# Reading a nanobody interface one side chain at a time

The surface covered by this nanobody was built mostly from strands, with loop residues and a touch of helix alongside. It belonged to an IrrE N-terminal-like domain-containing protein from Clostridium perfringens, and it mixed aromatic and aliphatic side chains with polar ones.

The target sequence: MKIKNLVNELIKKYETRDPFILAKAKGIRICKENLGNLYGYSSTYKREMSIHINSKYSEEIQKLVCAHELAYLLMYPKETCHIVFDLSTSNNPDFEKYIKIFMNHLIVSDDILDKFF

The starting nanobody, 121 residues long: QVQLVETGGGLVQPGGSLRLSCTASGFTGSILQMNWVRQAPGKGLEWLSQINWRTGSKTYADSVKGRFTISRDNAKNTLYLQMNSLQPDDTAVYFCARLDPGDNGLAKLYWGQGTQVTVSS

This is the structural model for those sequences.
């Protein structure tokens, strides 16, 4: 329930479920660029948080990548980098279960999550 | 400009070993982290291992723990992957990925072109 409470407080405070708006509200810089076959990555470097999203994928996938990396940055702030190879595979595999829980609570459509996870 | 090049791939029999190298050119920033990733035919990307460049801290995917060893040569800024007990399921293109400071104060990730590893009788 701690993850559900985190998401609910975030939605209530910023009055949105849109991960791009939420990321910007948390001071996270969004960078869209061609990343080849990589879906995205996020990092914290010198106290600056960023989410890098592959612009080659659909806006729906970009939104899911943004939500995925937002979850990582908010739930694991001491980690320096999180690379998303696809929506279910990253360089921090032990965290993926909890990131999916965060995404389920943030993104209302289970059908969309099931397609990509 | 910047370039990462993986070498050391090839054909090997089941149970065999290979050592991959990743060398860099054109980079002006310090290495923050390096990774090994692979892509089997018709499959998605699979993360294998990473090393924090400053501390030397290493992590591995469960699928390769005990068989693969990530290491580095700080003097040459070269990344290695020692692969032992190779099986046909290890057949893939292997990539290194390098995280550096970017010009805008954010970390940036760079990819190599990959090297083919084929495990077959």
């Amino acid at each position: 329930m701690k993850i559900k409470n985190l998401v609910n407080e975030l939605i209530k405070k910023y009055e949105t479920r849109d991960p791009f708006i939420l990321a910007k509200a948390k001071g996270i810089r969004i960078c869209k660029e061609n990343l080849g076959n990589l879906y995205g990555y996020s990092s914290t470097y010198k106290r600056e948080m960023s989410i890098h999203i592959n612009s080659k994928y659909s806006e729906e996938i970009q939104k899911l990548v943004c939500a995925h990396e937002l979850a990582y940055l908010l739930m694991y702030p001491k980690e320096t980098c999180h690379i998303v190879f696809d929506l279910s595979t990253s360089n921090n595999p032990d965290f993926e279960k909890y990131i999916k829980i965060f995404m389920n609570h943030l993104i209302v459509s289970d059908d969309i999550l099931d397609k990509f996870f | 400009q910047v370039q990462l090049v993986e070498t050391g791939g090839g054909l090997v029999q089941p149970g065999g070993s290979l050592r991959l190298s990743c060398t860099a050119s054109g980079f002006t920033g310090s290495i923050l982290q390096m990774n090994w990733v692979r892509q089997a035919p018709g499959k998605g990307l699979e993360w294998l291992s990473q090393i924090n460049w400053r501390t030397g801290s290493k992590t591995y995917a469960d699928s390769v723990k005990g068989r693969f060893t990530i290491s580095r040569d700080n003097a040459k800024n070269t990344l290695y992957l020692q692969m032992n007990s190779l099986q046909p399921d290890d057949t893939a293109v292997y990539f290194c990925a390098r995280l550096d400071p970017g010009d805008n104060g954010l970390a940036k990730l760079y990819w190599g072109q990959g090297t083919q590893v084929t495990v077959s009788s």

No binding experiment stands behind what follows; the structures and outcomes are all predictions. Residues are numbered sequentially along each chain, without an antibody numbering scheme.

At the start, the binder's framework residues Val37, Leu45, Trp47 and Trp111 gathered around target Phe85. CDR1 reached target Tyr45, CDR2 hydrogen-bonded to target Asn91, and CDR3 lay against the strands. Each step made one swap in the best design so far, the current lead.

## CDR3 against the strands

The first step was G105M, and the predicted outcome was a loss of affinity. Binder Gly105 had only grazed target Tyr45, and with methionine there the nanobody could not be placed reliably. The loop may have needed glycine's flexibility, or lacked room for a long side chain.

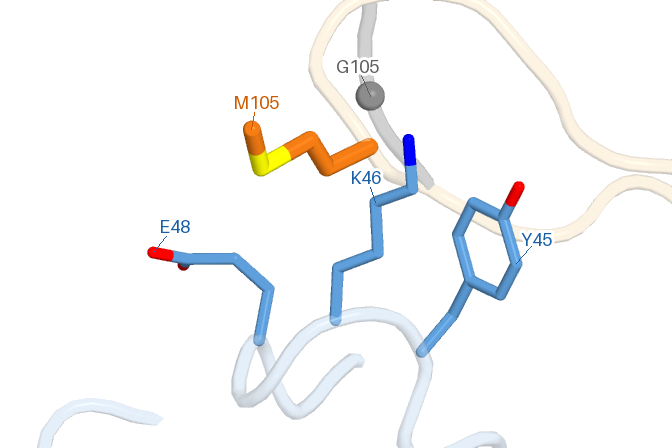
G105M beside target Tyr45, Lys46 and Glu48, with the old side chain in gray, the new one in orange and target residues in blue. The close-ups each come from a single predicted structure, whose polar contacts are dashed; the text goes by what most predictions agree on, which may be fewer bonds.

The L106V variant's affinity was estimated to be far lower than that of the current lead. Binder Leu106 had rested against target Arg29 and Ser50, whereas the valine variant had no dependable binding arrangement. Valine is shorter and branches next to the backbone, so it may have lost reach or strained the loop.

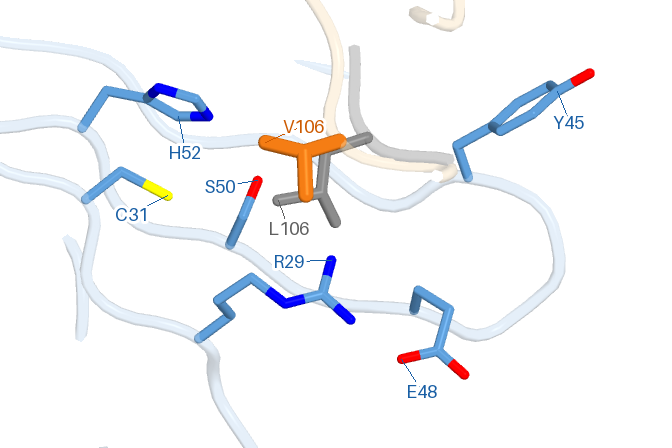
L106V among target residues including Arg29, Ser50 and His52.

With L109A, engagement with the target likely faded sharply. Binder Leu109 had done two jobs: its side chain lay against target Tyr41 and Ile83, and it made a backbone hydrogen bond with Tyr41. Alanine gave no convincing complex, which suggested that the backbone alone could not hold this spot without a well-fitted side chain.

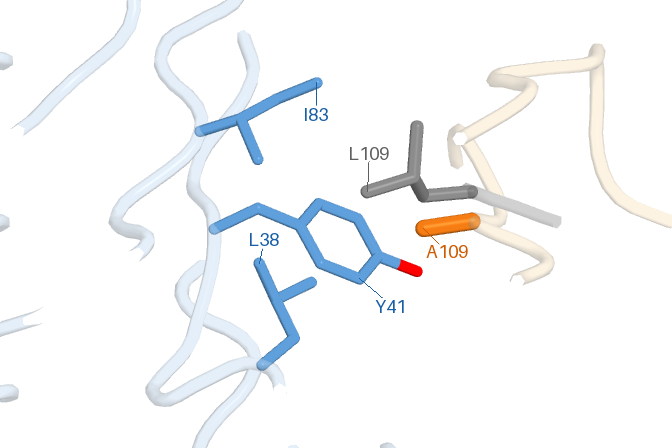
L109A with target Leu38, Tyr41 and Ile83.

When L109V was introduced into the current lead, predicted binding was greatly weakened, and the nanobody's placement was uncertain. Valine offered more hydrophobic surface than alanine, but apparently could not reproduce leucine's fit against target Tyr41 and Ile83.

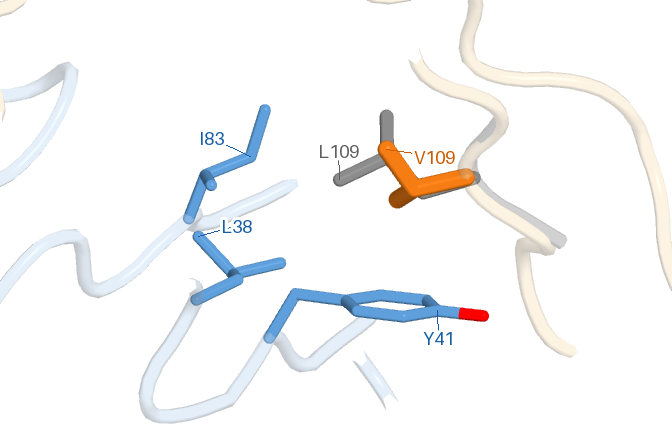
L109V laid onto the earlier design's pose, near target Leu38, Tyr41 and Ile83.

Back at binder position 106, L106E lowered computed binding steeply. A glutamate might in principle have paired with target Arg29, but no trustworthy complex emerged. Together with the valine result, this suggested a preference for a nonpolar side chain of leucine's shape, even beside a charged residue.

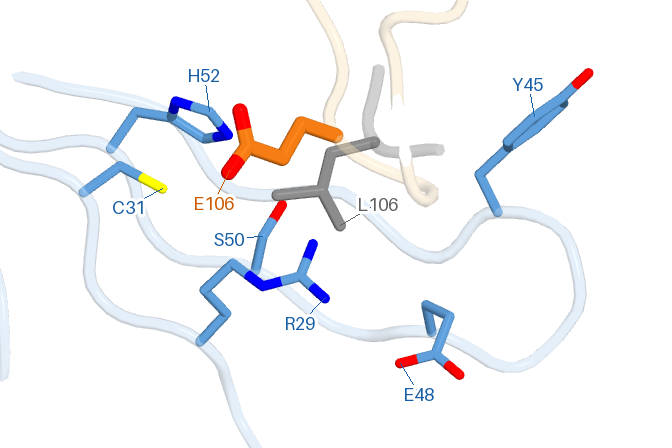
L106E with target neighbours including Arg29, Glu48 and Ser50.

Next came L99G, for which the prediction was a large loss of affinity. Binder Leu99 had leaned on target Cys81, and the variant found no settled position. Glycine removed that nonpolar side chain and may also have loosened the base of CDR3.

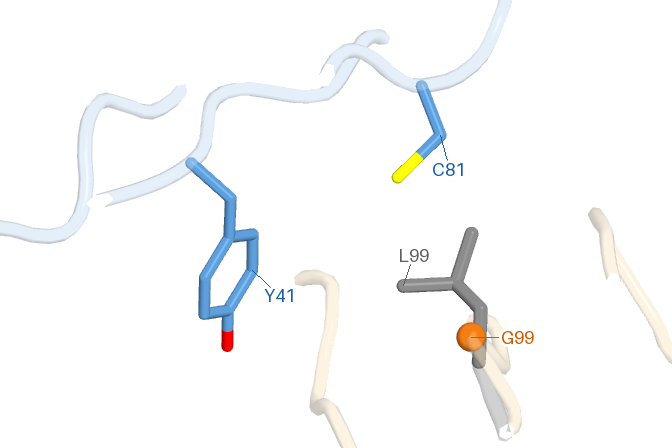
L99G next to target Tyr41 and Cys81.

The L109I variant's affinity was estimated to fall far below the current lead's, and its binding geometry could not be established. Isoleucine matches leucine in size and differs in where it branches. The patch formed by target Tyr41 and Ile83 therefore seemed sensitive to shape, beyond simple hydrophobicity.

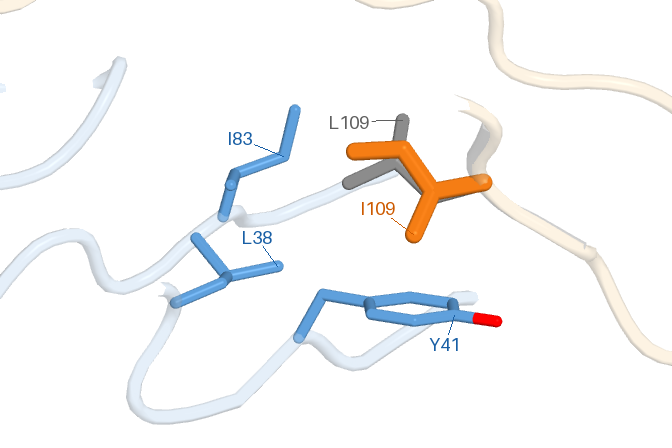
L109I superimposed on the earlier design's pose, with target Leu38, Tyr41 and Ile83.

## CDR1 and CDR3, from target Asn91 to Tyr45

With N35D, engagement likely remained steady. Binder Asn35, in CDR1, had only brushed target Ile83 and Asn91. Aspartate formed a hydrogen bond to Asn91, but binder Gln50 lost its own bond to that residue. One polar contact seemed to have been traded for another, and the starting design stayed the current lead.

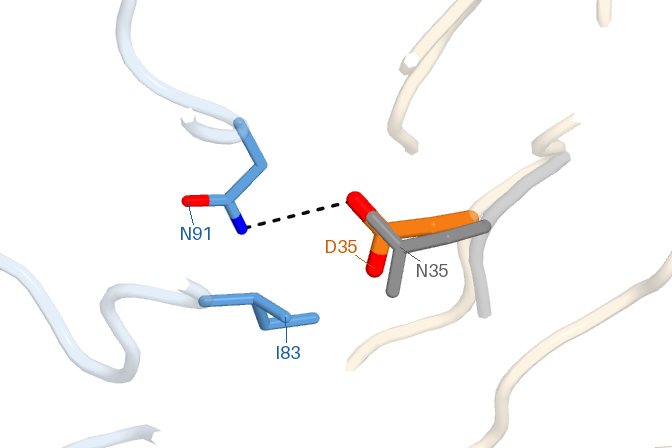
N35D facing target Ile83 and Asn91.

When P101G was introduced, predicted binding improved, and this variant became the current lead. Binder Pro101 had pressed against target Tyr45, which glycine scarcely reached, and binder Leu106 also lost its contacts with target Arg29 and Ser50. These losses did not explain the gain. Perhaps removing proline's rigid ring let CDR3 settle with less strain.

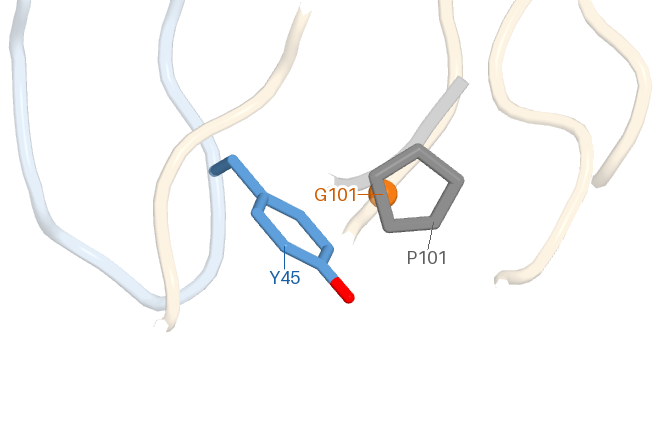
P101G alongside target Tyr45.

In that new background, G29N lowered modelled binding. Neither glycine nor asparagine at this CDR1 position kept up a contact with the target, but binder Ala107 lost its packing against target Tyr45. The effect was probably indirect, perhaps through a loop shape that glycine adopted more easily.

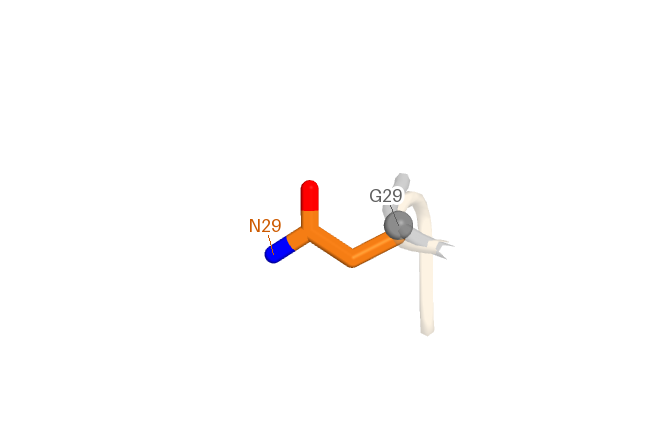
G29N, with no target residue near enough to be drawn.

## Around target Tyr41 and Ile83

The next swap was L109Q, and the predicted outcome was a severe loss of affinity. Leucine's contacts with target Tyr41 and Ile83 gave way to a complex too uncertain to interpret. Glutamine had the length, but its polar amide presumably made a poor partner for these hydrophobic neighbours.

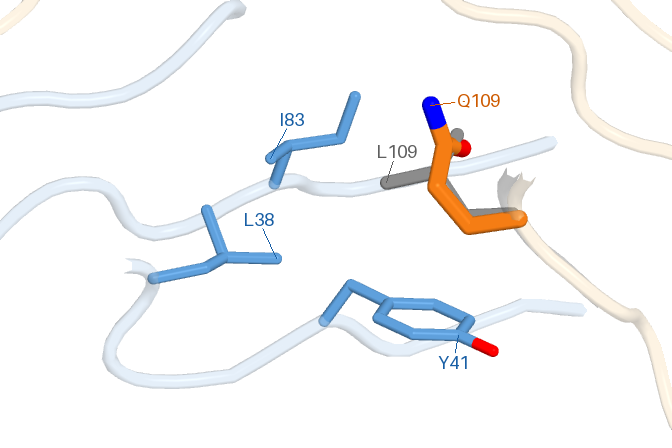
L109Q laid onto the earlier design's pose, beside target Leu38, Tyr41 and Ile83.

The K108E variant's affinity was estimated to be lower than that of the current lead. Binder Lys108 had lightly touched target Glu33 and Tyr41, and the swap put a negative charge close to Glu33. Binder Gly101 and Gly102 gained backbone hydrogen bonds to target Tyr45, and Leu106 regained target Arg29, but the repulsion apparently outweighed these additions.

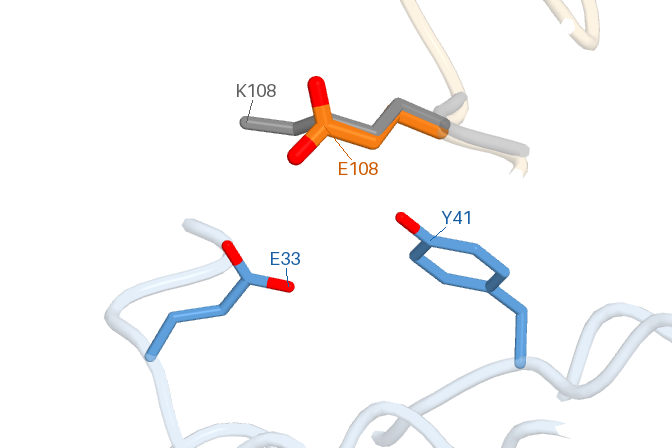
K108E near target Glu33 and Tyr41.

With N35L, engagement likely intensified, and the swap joined P101G in the current lead. Where asparagine had made only glancing contact, binder Leu35 nestled against target Ile83 and Asn91. Since aspartate had earlier brought no predicted gain, nonpolar filling seemed more useful here than a different hydrogen bond.

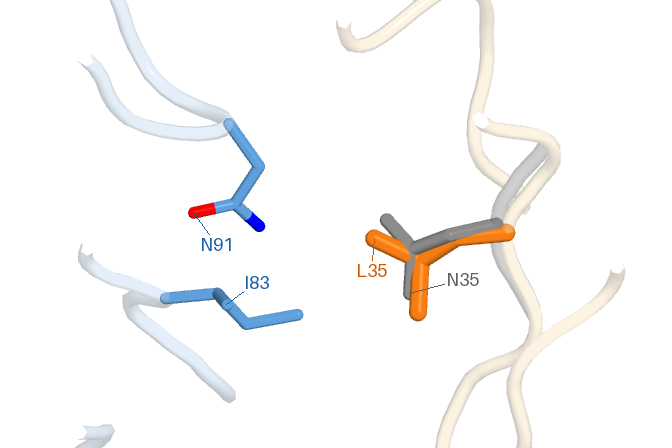
N35L with target Ile83 and Asn91.

## The loops facing target Tyr41, Tyr45 and Thr80

When D100S was introduced, binding was predicted to improve, and this swap too was carried forward. Neither residue at binder position 100 touched the target consistently. Elsewhere, binder Ser30 gained packing against target Tyr45, Gln33 against target Thr80 and Leu99 against target Tyr41, while Leu106 lost target His52. A small, uncharged residue may have let the neighbouring loops seat better.

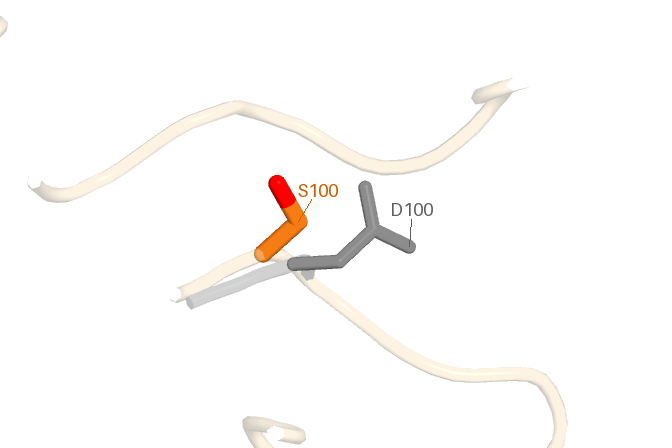
D100S, with no target residue within drawing range.

In the next step, L109Y lowered computed binding sharply. Tyrosine still lay against target Tyr41 and Ile83, but this position's backbone hydrogen bond to Tyr41 was gone. Binder Ala107 gained such a bond instead, Leu106 regained target His52, and Gln33 shifted from target Thr80 to Cys81. Meanwhile, binder Leu35 lost its contact with target Asn91, and Asn52 lost its hydrogen bond to target Thr80. The bulky ring seemed to fit only by disturbing the interface around it.

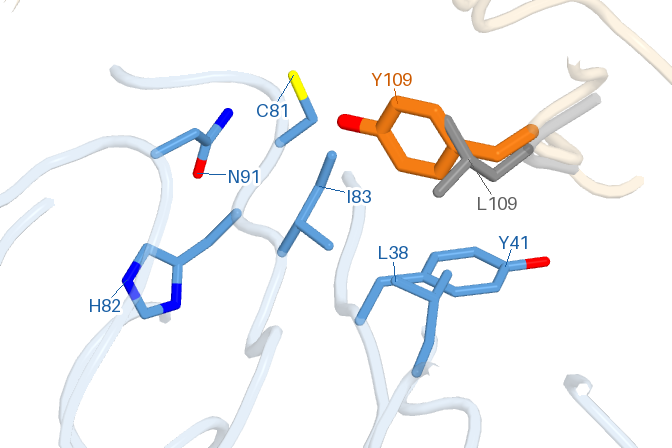
L109Y amid target residues including Tyr41, Cys81, Ile83 and Asn91.

For S30I, in CDR1, the predicted outcome was essentially no change in affinity. Isoleucine kept serine's packing against target Tyr45 and added a backbone hydrogen bond to it. Binder Leu32 gained contact with target Thr80 and Gln50 bonded to the backbone of target Asn91, but Ala107 came away from target Tyr45. The changes may have offset one another, and the swap was not kept.

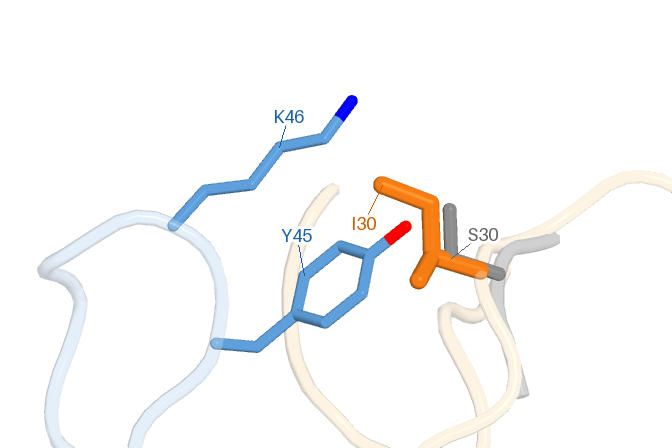
S30I beside target Tyr45 and Lys46.

## The interface as a whole

The best design of the series carried N35L, D100S and P101G. It was predicted to bind far better than the start, and its interface was modelled with confidence.

Its sequence: QVQLVETGGGLVQPGGSLRLSCTASGFTGSILQMLWVRQAPGKGLEWLSQINWRTGSKTYADSVKGRFTISRDNAKNTLYLQMNSLQPDDTAVYFCARLSGGDNGLAKLYWGQGTQVTVSS

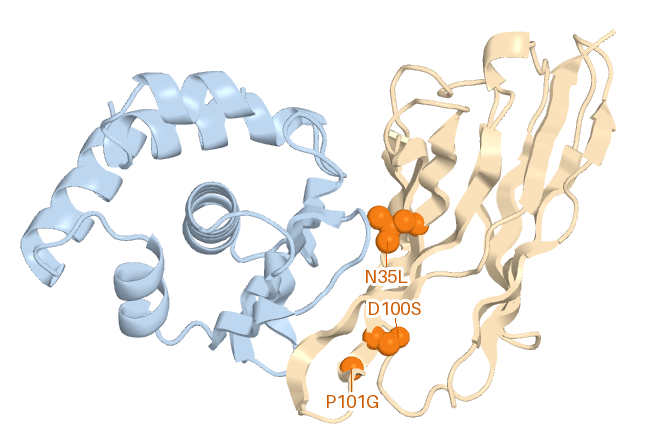
The whole final complex, with the target in pale blue, the binder in pale orange and the side chains that differ from the start as orange spheres.

So what did this target want? Above all, the predictions favored well-fitted leucines on the binder: Leu109 against target Tyr41 and Ile83, Leu106 against Arg29 and Ser50, Leu99 against Tyr41, Ser43 and Cys81, and Leu35 against Ile83 and Asn91. Position 109 was the most thoroughly tested, and smaller, differently branched, polar and aromatic replacements all fared far worse.

Around that core, binder Val37, Leu45 and Trp47 covered target Phe85, and Trp111 met target Leu38. Binder Ser30, Leu32 and Ala107 lay against target Tyr45. Binder Gln50 hydrogen-bonded to target Asn91 and Asn92, and Asn52 to target Thr80. Of these positions only 30 was varied, and it accepted either serine or isoleucine, so the case for the others rested on modelled contacts alone.

Within the binder's loops, the predictions favored small residues: serine at 100 and glycine at 29, 101 and 105. They disfavored trimming the CDR3 leucines, enlarging those glycines or placing a negative charge beside target Glu33, even when new contacts appeared elsewhere.